Side-chain swaps in a minibinder against a Nudix hydrolase domain

A glutamate lying among the hydrophobic side chains of the beta strands was the most distinctive residue of this site on the target, a Nudix hydrolase domain-containing protein. The binder was a helical miniprotein of 87 residues. All structures here were predicted, and every call on binding was computed from them rather than measured.

Target sequence: METNDLRMVEENFQFDIRASGILWNEETDAILLSMENDEQGIQVLPGGAVKRFETSQQAVVREMLEETGYETEIVRLLALIESTFSIEENTDKTYQQINFVYLLKRVAHSDRHKIVASEEKVRPVWKHRKDVKNVKPTILNEIIAEFPTSVRFEVSFD

Starting binder: SLEEHEREARELLEEAIRRGMTPDEVREFLREAGFAEEVINIIVRVYRFMRNAKSEGFFEGAREILYQLLLAGAIRRDQAREAARRQ

The two are predicted to dock like this:
């Protein structure tokens, strides 16, 4: 009962769904990014695992509120990114993940919520779209620059 | 509209389950519905996991993932069709 994540687990394989958000301020043409490692400048989109009994749209809105304090609404789906990777703790296990990437905007007239203390080290930073360059996975840099009009289906091996 | 894509995704999923389609039958089913091949490939992979589910929780998880993949695929298909009509 530890997790409600939509997850399929086998001996050396795990498959799950992530939902990530590009929260866009149209007036400034900036998006909200998380900093994974300030010294290396690597940035990621806020987001997280889709849970059982929620859609990927619900998941991204929930994760944005939890991680950034912003109430958001969906503009549209921009991309699906399939990633396949392993982690240091168990290089025999393969992870495959589908990441739903949504374009988001703030709910009008909403105040930013306070985020929990454990999230303080992953602080969100607004960055003008033209200045975005070190987001992982790297295909996101193209998606952020373009805001594609058709849903992109991409594969990442980062 | 999003509602129309949601209804289609549900109908496609329920049809495959109700008929007990094999993964190969799902592939052809989705080709006939106009889905892109790379989308079909991931859907069929997840569908095979659902068919092999050992528990109700795993089956339910796979089913929800399939629904979301079908929804994304239908949106992509229709966006591509609209772009082609404008050419």
């Amino acid at each position: 009962m530890e997790t409600n994540d939509l997850r399929m687990v086998e001996e050396n394989f795990q498959f799950d769904i992530r939902a990530s958000g590009i929260l866009w301020n149209e007036e400034t043409d900036a998006i909200l990014l998380s900093m994974e490692n300030d010294e290396q400048g690597i940035q990621v989109l806020p987001g997280g695992a889709v849970k059982r009994f929620e859609t990927s749209q619900q998941a991204v809105v929930r994760e944005m509120l939890e991680e950034t304090g912003y109430e958001t609404e969906i503009v549209r789906l921009l991309a699906l990114i399939e990633s396949t990777f392993s982690i240091e703790e168990n290089t025999d296990k393969t992870y495959q993940q589908i990441n739903f990437v949504y374009l988001l905007k703030r709910v009008a007239h909403s105040d930013r919520h306070k985020i929990v203390a454990s999230e303080e080290k992953v602080r969100p930073v607004w960055k003008h779209r033209k200045d975005v360059k070190n987001v992982k996975p790297t295909i996101l840099n193209e998606i952020i620059a373009e805001f594609p009009t058709s849903v992109r289906f991409e594969v990442s091996f980062d | 509209s999003l509602e129309e894509h949601e209804r289609e995704a549900r109908e496609l999923l329920e049809e495959a389950i109700r008929r007990g389609m094999t993964p190969d039958e799902v592939r052809e089913f989705l080709r006939e519905a106009g889905f892109a091949e790379e989308v079909i490939n991931i859907i069929v992979r997840v569908y095979r996991f659902m068919r092999n589910a050992k528990s109700e929780g795993f089956f339910e998880g796979a089913r929800e993932i399939l629904y979301q993949l079908l929804l994304a695929g239908a949106i992509r298909r229709d966006q591509a069709r609209e772009a082609a009509r404008r050419q």

In the starting model that glutamate, Glu82, formed a salt bridge with binder Arg45. Binder helix 3 reached from target Phe153 to Met8 and Phe13, while helix 4 touched target Leu6, Ile17, Thr55, Leu80 and Val151. Each variant was made from the baseline, meaning the best design up to that point, and compared with it. All swaps were in the binder.

1. F49M left predicted binding about the same. Phe49, on helix 3, rested against target Met8 and Phe13, and methionine kept those contacts while also reaching Phe15. A flexible hydrophobic chain could apparently stand in for the ring. The starting design remained the baseline.

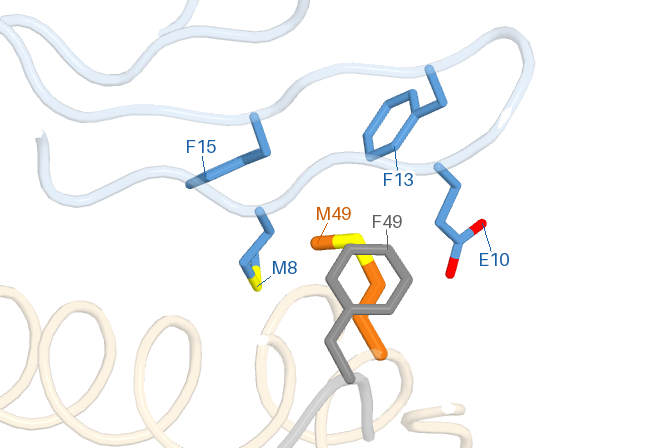
F49M is shown with the old side chain in gray, the new one in orange, and target Met8, Glu10, Phe13 and Phe15 in blue. Here and below, any dashes link polar atoms that lie close in one sampled model; only those that persist from model to model count as bonds in the text.

2. E60D+L69Y was predicted to bind more weakly and was dropped. On helix 4, Glu60 had only grazed target Arg52, whereas Leu69 had leaned on target Ile98. The variant could not be placed reliably on the target, so its contacts were unknown. A bulky ring with a hydroxyl may have suited that hydrophobic spot poorly, but the two swaps were not separated.

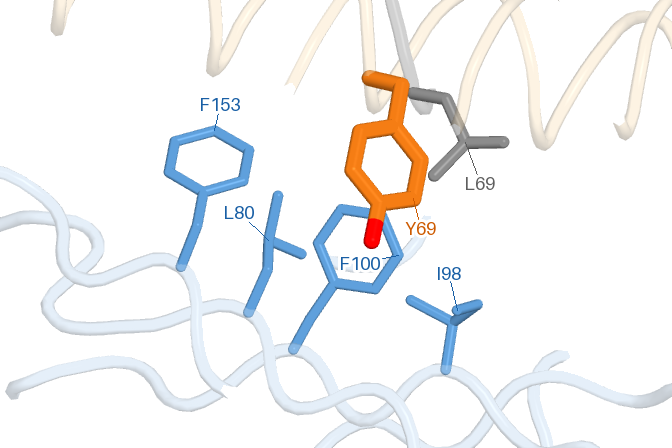
L69Y is shown with target Leu80, Ile98, Phe100 and Phe153.

3. L69F alone was computed to be unfavorable, and leucine stayed. Where Leu69 had met target Ile98, the phenylalanine variant gave no dependable binding arrangement. Phenylalanine has no hydroxyl, which suggested that the size or flat shape of a ring was enough to cause trouble here.

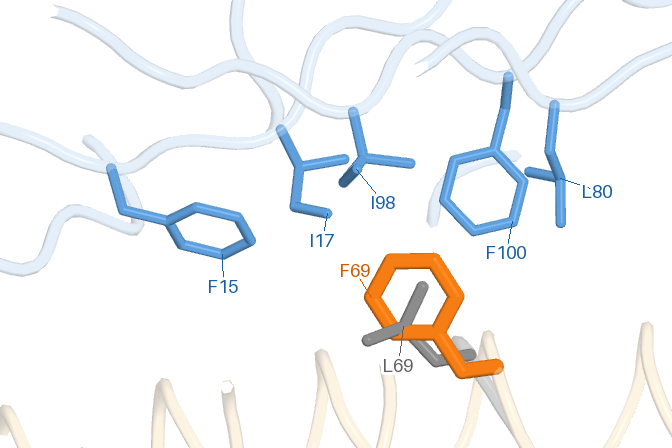
L69F appears among target Phe15, Ile17, Leu80, Ile98 and Phe100.

4. L71V was predicted to bind far more tightly and became the baseline. Neither leucine nor valine at this helix 4 position held a consistent contact with the target. Elsewhere, binder Phe58 picked up target Val9. The smaller side chain may have let the helix settle differently, but the contacts did not explain a gain this large.

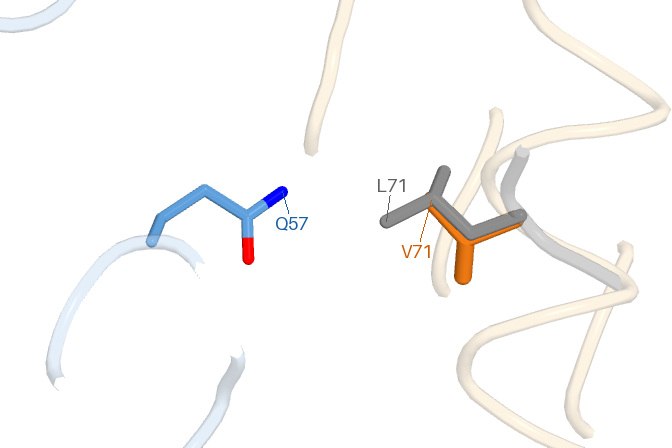
L71V is drawn with target Gln57.

5. Q68N+I75M was computed to be strongly favorable, and both helix 4 swaps were carried forward. Gln68 had hydrogen bonded to the backbone of target Glu54 and Ser56. The shorter Asn68 kept those bonds and the contact with target Thr55, gave up Phe100 and the bond to the Ser56 side chain, and added Ile17. Ile75 had hardly reached target Val151, while Met75 lay against target Gln57 and Tyr102.

The changes spread further. Binder Leu2, Glu6 and Ile65 gained target Gln57, Thr55 and Arg7, respectively. Binder Leu69 left target Ile98, and binder Arg76 and Gln79 lost their hydrogen bonds to the target Val151 backbone. This looked like a reseating of the binder, for which neither swap could take sole credit.

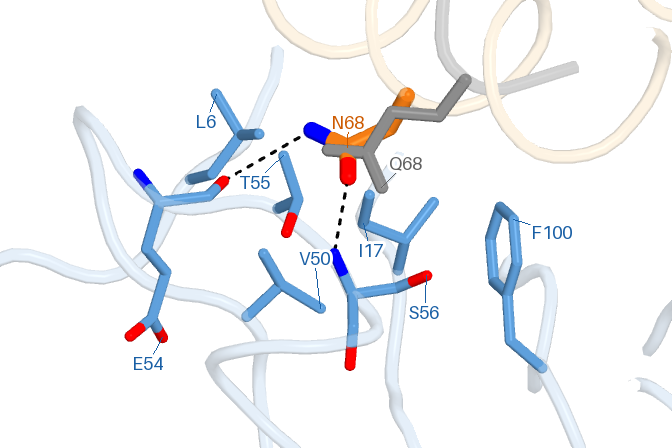
Q68N is shown with target residues including Ile17, Glu54, Thr55, Ser56 and Phe100.

6. With I65M+Q79V, the design was predicted to bind far more weakly, so the baseline stood. On helix 4, Met65 touched target Leu6, Arg7, Met8 and Phe15, just as isoleucine had. Gln79 had contacted target Arg76 and Leu77 and hydrogen bonded to the Leu77 backbone, but Val79 only skimmed the target loop from Thr149 to Val151. Binder Phe58 lost target Val9 and Phe13, although binder Ala72 and Met75 gained contacts. The missing hydrogen bond and the loss of isoleucine's branched shape were both possible causes.

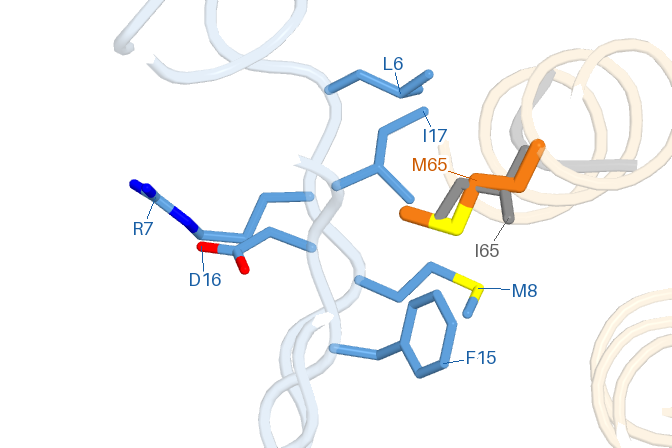
I65M appears beside target Leu6, Arg7, Met8, Phe15, Asp16 and Ile17.

7. E38F+A72K was computed to be highly unfavorable and was discarded. Glu38 on helix 3 had rested on target Phe153, and Ala72 on helix 4 on target Phe100. No trustworthy model of the new complex emerged. Forcing a long, charged lysine into an alanine's space against an aromatic ring was a plausible problem, though E38F may have contributed.

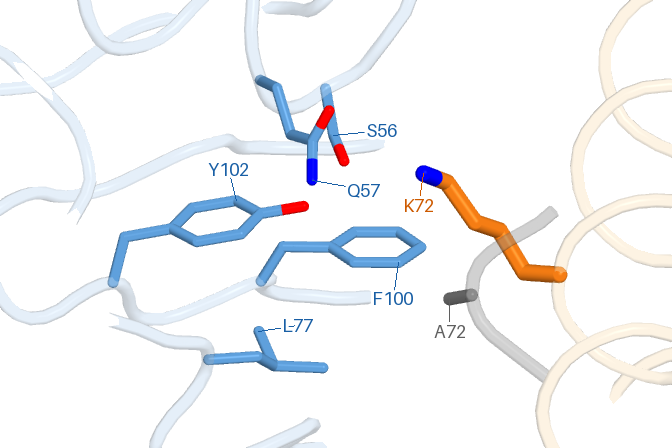
A72K is drawn with target Ser56, Gln57, Leu77, Phe100 and Tyr102.

8. Y67M+L69F was predicted to bind much more weakly, and neither helix 4 swap was kept. Tyr67 had brushed target Thr55, and Met67 found no lasting partner. Leu69 had contacted target Phe100, while Phe69 reached Phe15, Ile17 and Ile98 as well. However, binder Phe58 lost target Phe13 and binder Met75 lost target Gln57. The ring may have gained its neighbors at the expense of the wider fit, in line with variant 3, though Y67M was never tested alone.

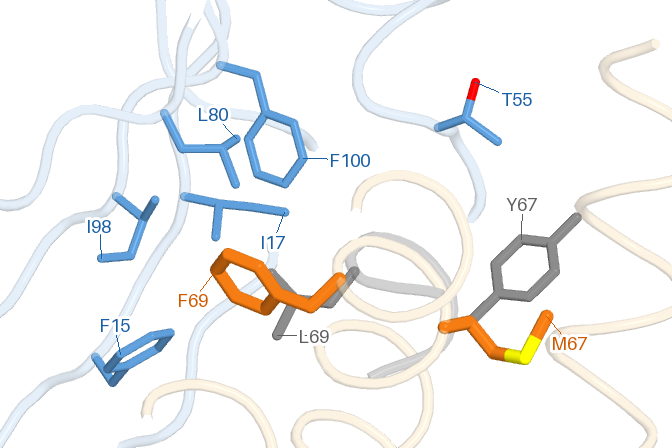
Y67M+L69F is shown with target Phe15, Ile17, Thr55, Leu80, Ile98 and Phe100.

9. The single swap R45H was computed to be strongly unfavorable, and arginine was retained. Arg45 on helix 3 had made the salt bridge to target Glu82. Histidine, shorter and mostly neutral, hydrogen bonded to target Gln96 instead. That bond and new contacts elsewhere, such as binder Ile42 with target Phe153, apparently could not replace the charge pair.

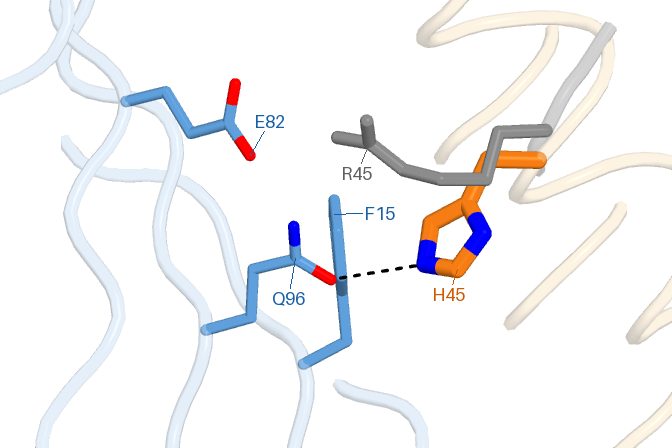
R45H appears with target Phe15, Glu82 and Gln96.

10. R76A was predicted to bind more tightly and joined the baseline. Binder Arg76, on helix 4, had lain across target Val151 and Phe153, whereas alanine touched only Val151. Binder Ala72 gained target Leu80, but some contacts disappeared, including the bond from binder Asn68 to the target Glu54 backbone. Removing a large charged side chain may have eased the fit against this hydrophobic patch, though the contacts alone did not account for the gain.

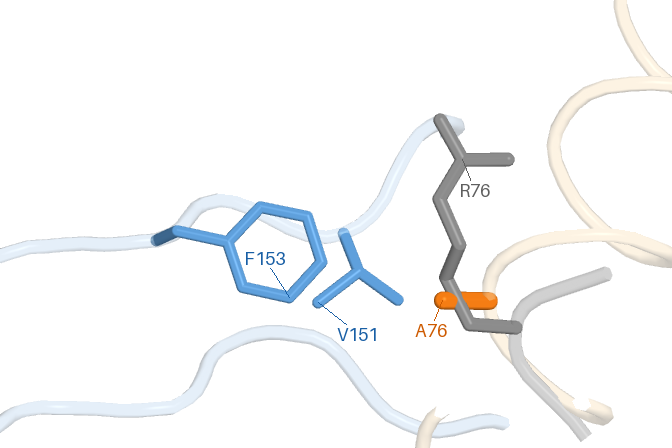
R76A is shown next to target Val151 and Phe153.

11. V39I was computed to be roughly neutral and was not adopted. Val39 on helix 3 touched target Phe153, and the larger isoleucine also reached Leu80. Binder Ala72 lost its own contact with Leu80, so the extra carbon seemed only to change which residue covered it.

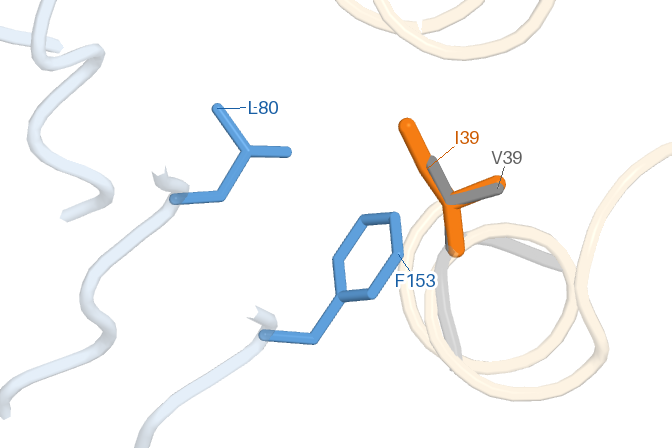
V39I is drawn with target Leu80 and Phe153.

12. I42A+Q79W was predicted to bind about as tightly as the baseline, which stayed in place. Ile42 on helix 3 had met target Ile98, while Ala42 met Phe153. On helix 4, Trp79 kept glutamine's contact with target Arg76 but lacked its bond to the Leu77 backbone. Binder Ala36 and Val39 left target Phe153, and binder Glu38 gained target Arg152. Gains and losses may have cancelled, and the Leu77 bond appeared dispensable in this combination.

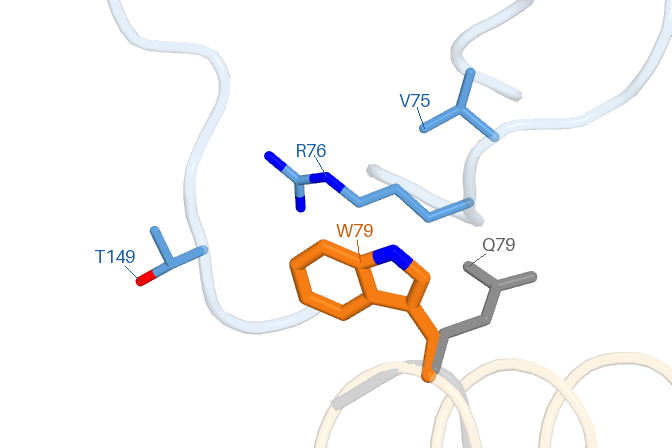
Q79W is shown with target Val75, Arg76 and Thr149, with the old binder superimposed on the new pose.

13. A80S made no real difference to predicted binding, so alanine remained. Ala80 on helix 4 had been at the edge of contact with target Ser150, and serine formed a hydrogen bond to it. Such a bond at the rim of an interface probably did little more than replace bonds to water.

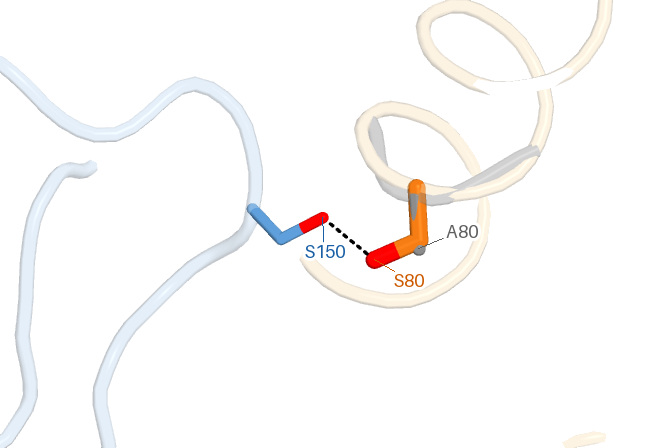
A80S appears beside target Ser150.

14. F49W was computed to be neither favorable nor unfavorable and was left out. Like methionine earlier, tryptophan kept target Met8 and Phe13 and added Phe15. This helix 3 position seemed to accept large hydrophobic side chains of several shapes without rewarding the extra reach.

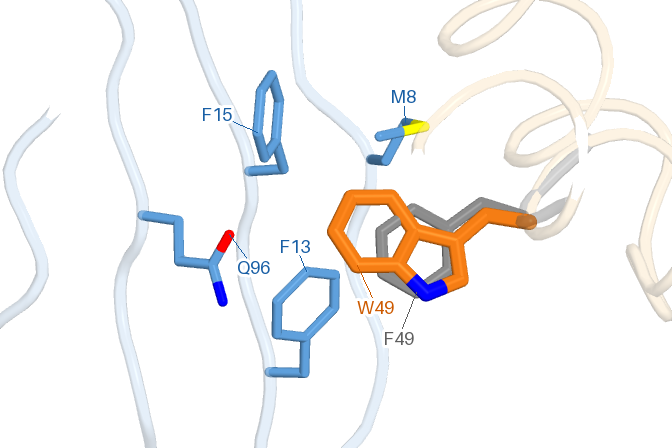
F49W is drawn with target Met8, Phe13, Phe15 and Gln96.

15. I65D+L69Y was predicted to bind far more weakly and was rejected. On helix 4, Ile65 had nestled among target Leu6, Arg7, Met8 and Phe15, with Leu69 against target Phe100. The variant had no reliable placement. Burying a charged aspartate in largely hydrophobic surroundings was probably costly, and tyrosine may have added to the penalty.

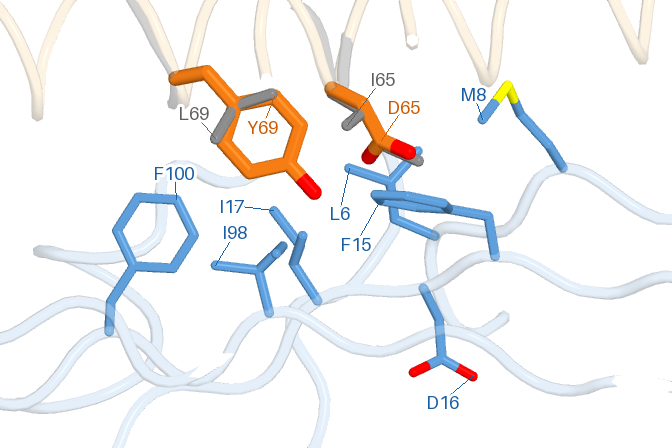
I65D+L69Y is overlaid on the earlier design's pose, with target residues including Leu6, Met8, Phe15, Ile17, Ile98 and Phe100.

The best design overall was variant 10, carrying Q68N+L71V+I75M+R76A. Its interface was modelled with confidence, and it was predicted to bind far more tightly than the start.

Final binder: SLEEHEREARELLEEAIRRGMTPDEVREFLREAGFAEEVINIIVRVYRFMRNAKSEGFFEGAREILYNLLVAGAMARDQAREAARRQ

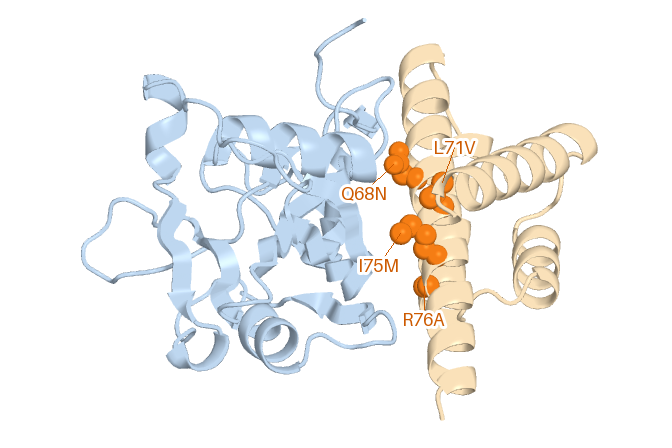
The final complex is shown with the target in pale blue, the binder in pale orange, and side chains that differ from the start as orange spheres.

The predictions favored a hydrophobic binder face with a few polar anchors. The anchors were Arg45, long and positive opposite target Glu82, and Asn68, an amide bonded to the target Ser56 backbone and favored in combination with Met75. The face relied on aliphatic Ile65 and Leu69 against target Met8, Phe15 and Phe100, flanked by binder Phe58 and a large hydrophobic residue at 49. Small side chains suited several places on helix 4, with valine at 71 and alanine at 72 and 76.

The predictions argued against histidine at binder position 45 and aromatic rings at 69. Methionine or aspartate at 65 and lysine at 72 also looked risky, though they were seen only in paired swaps. Added contacts at 39, 49 and 80 brought no computed benefit.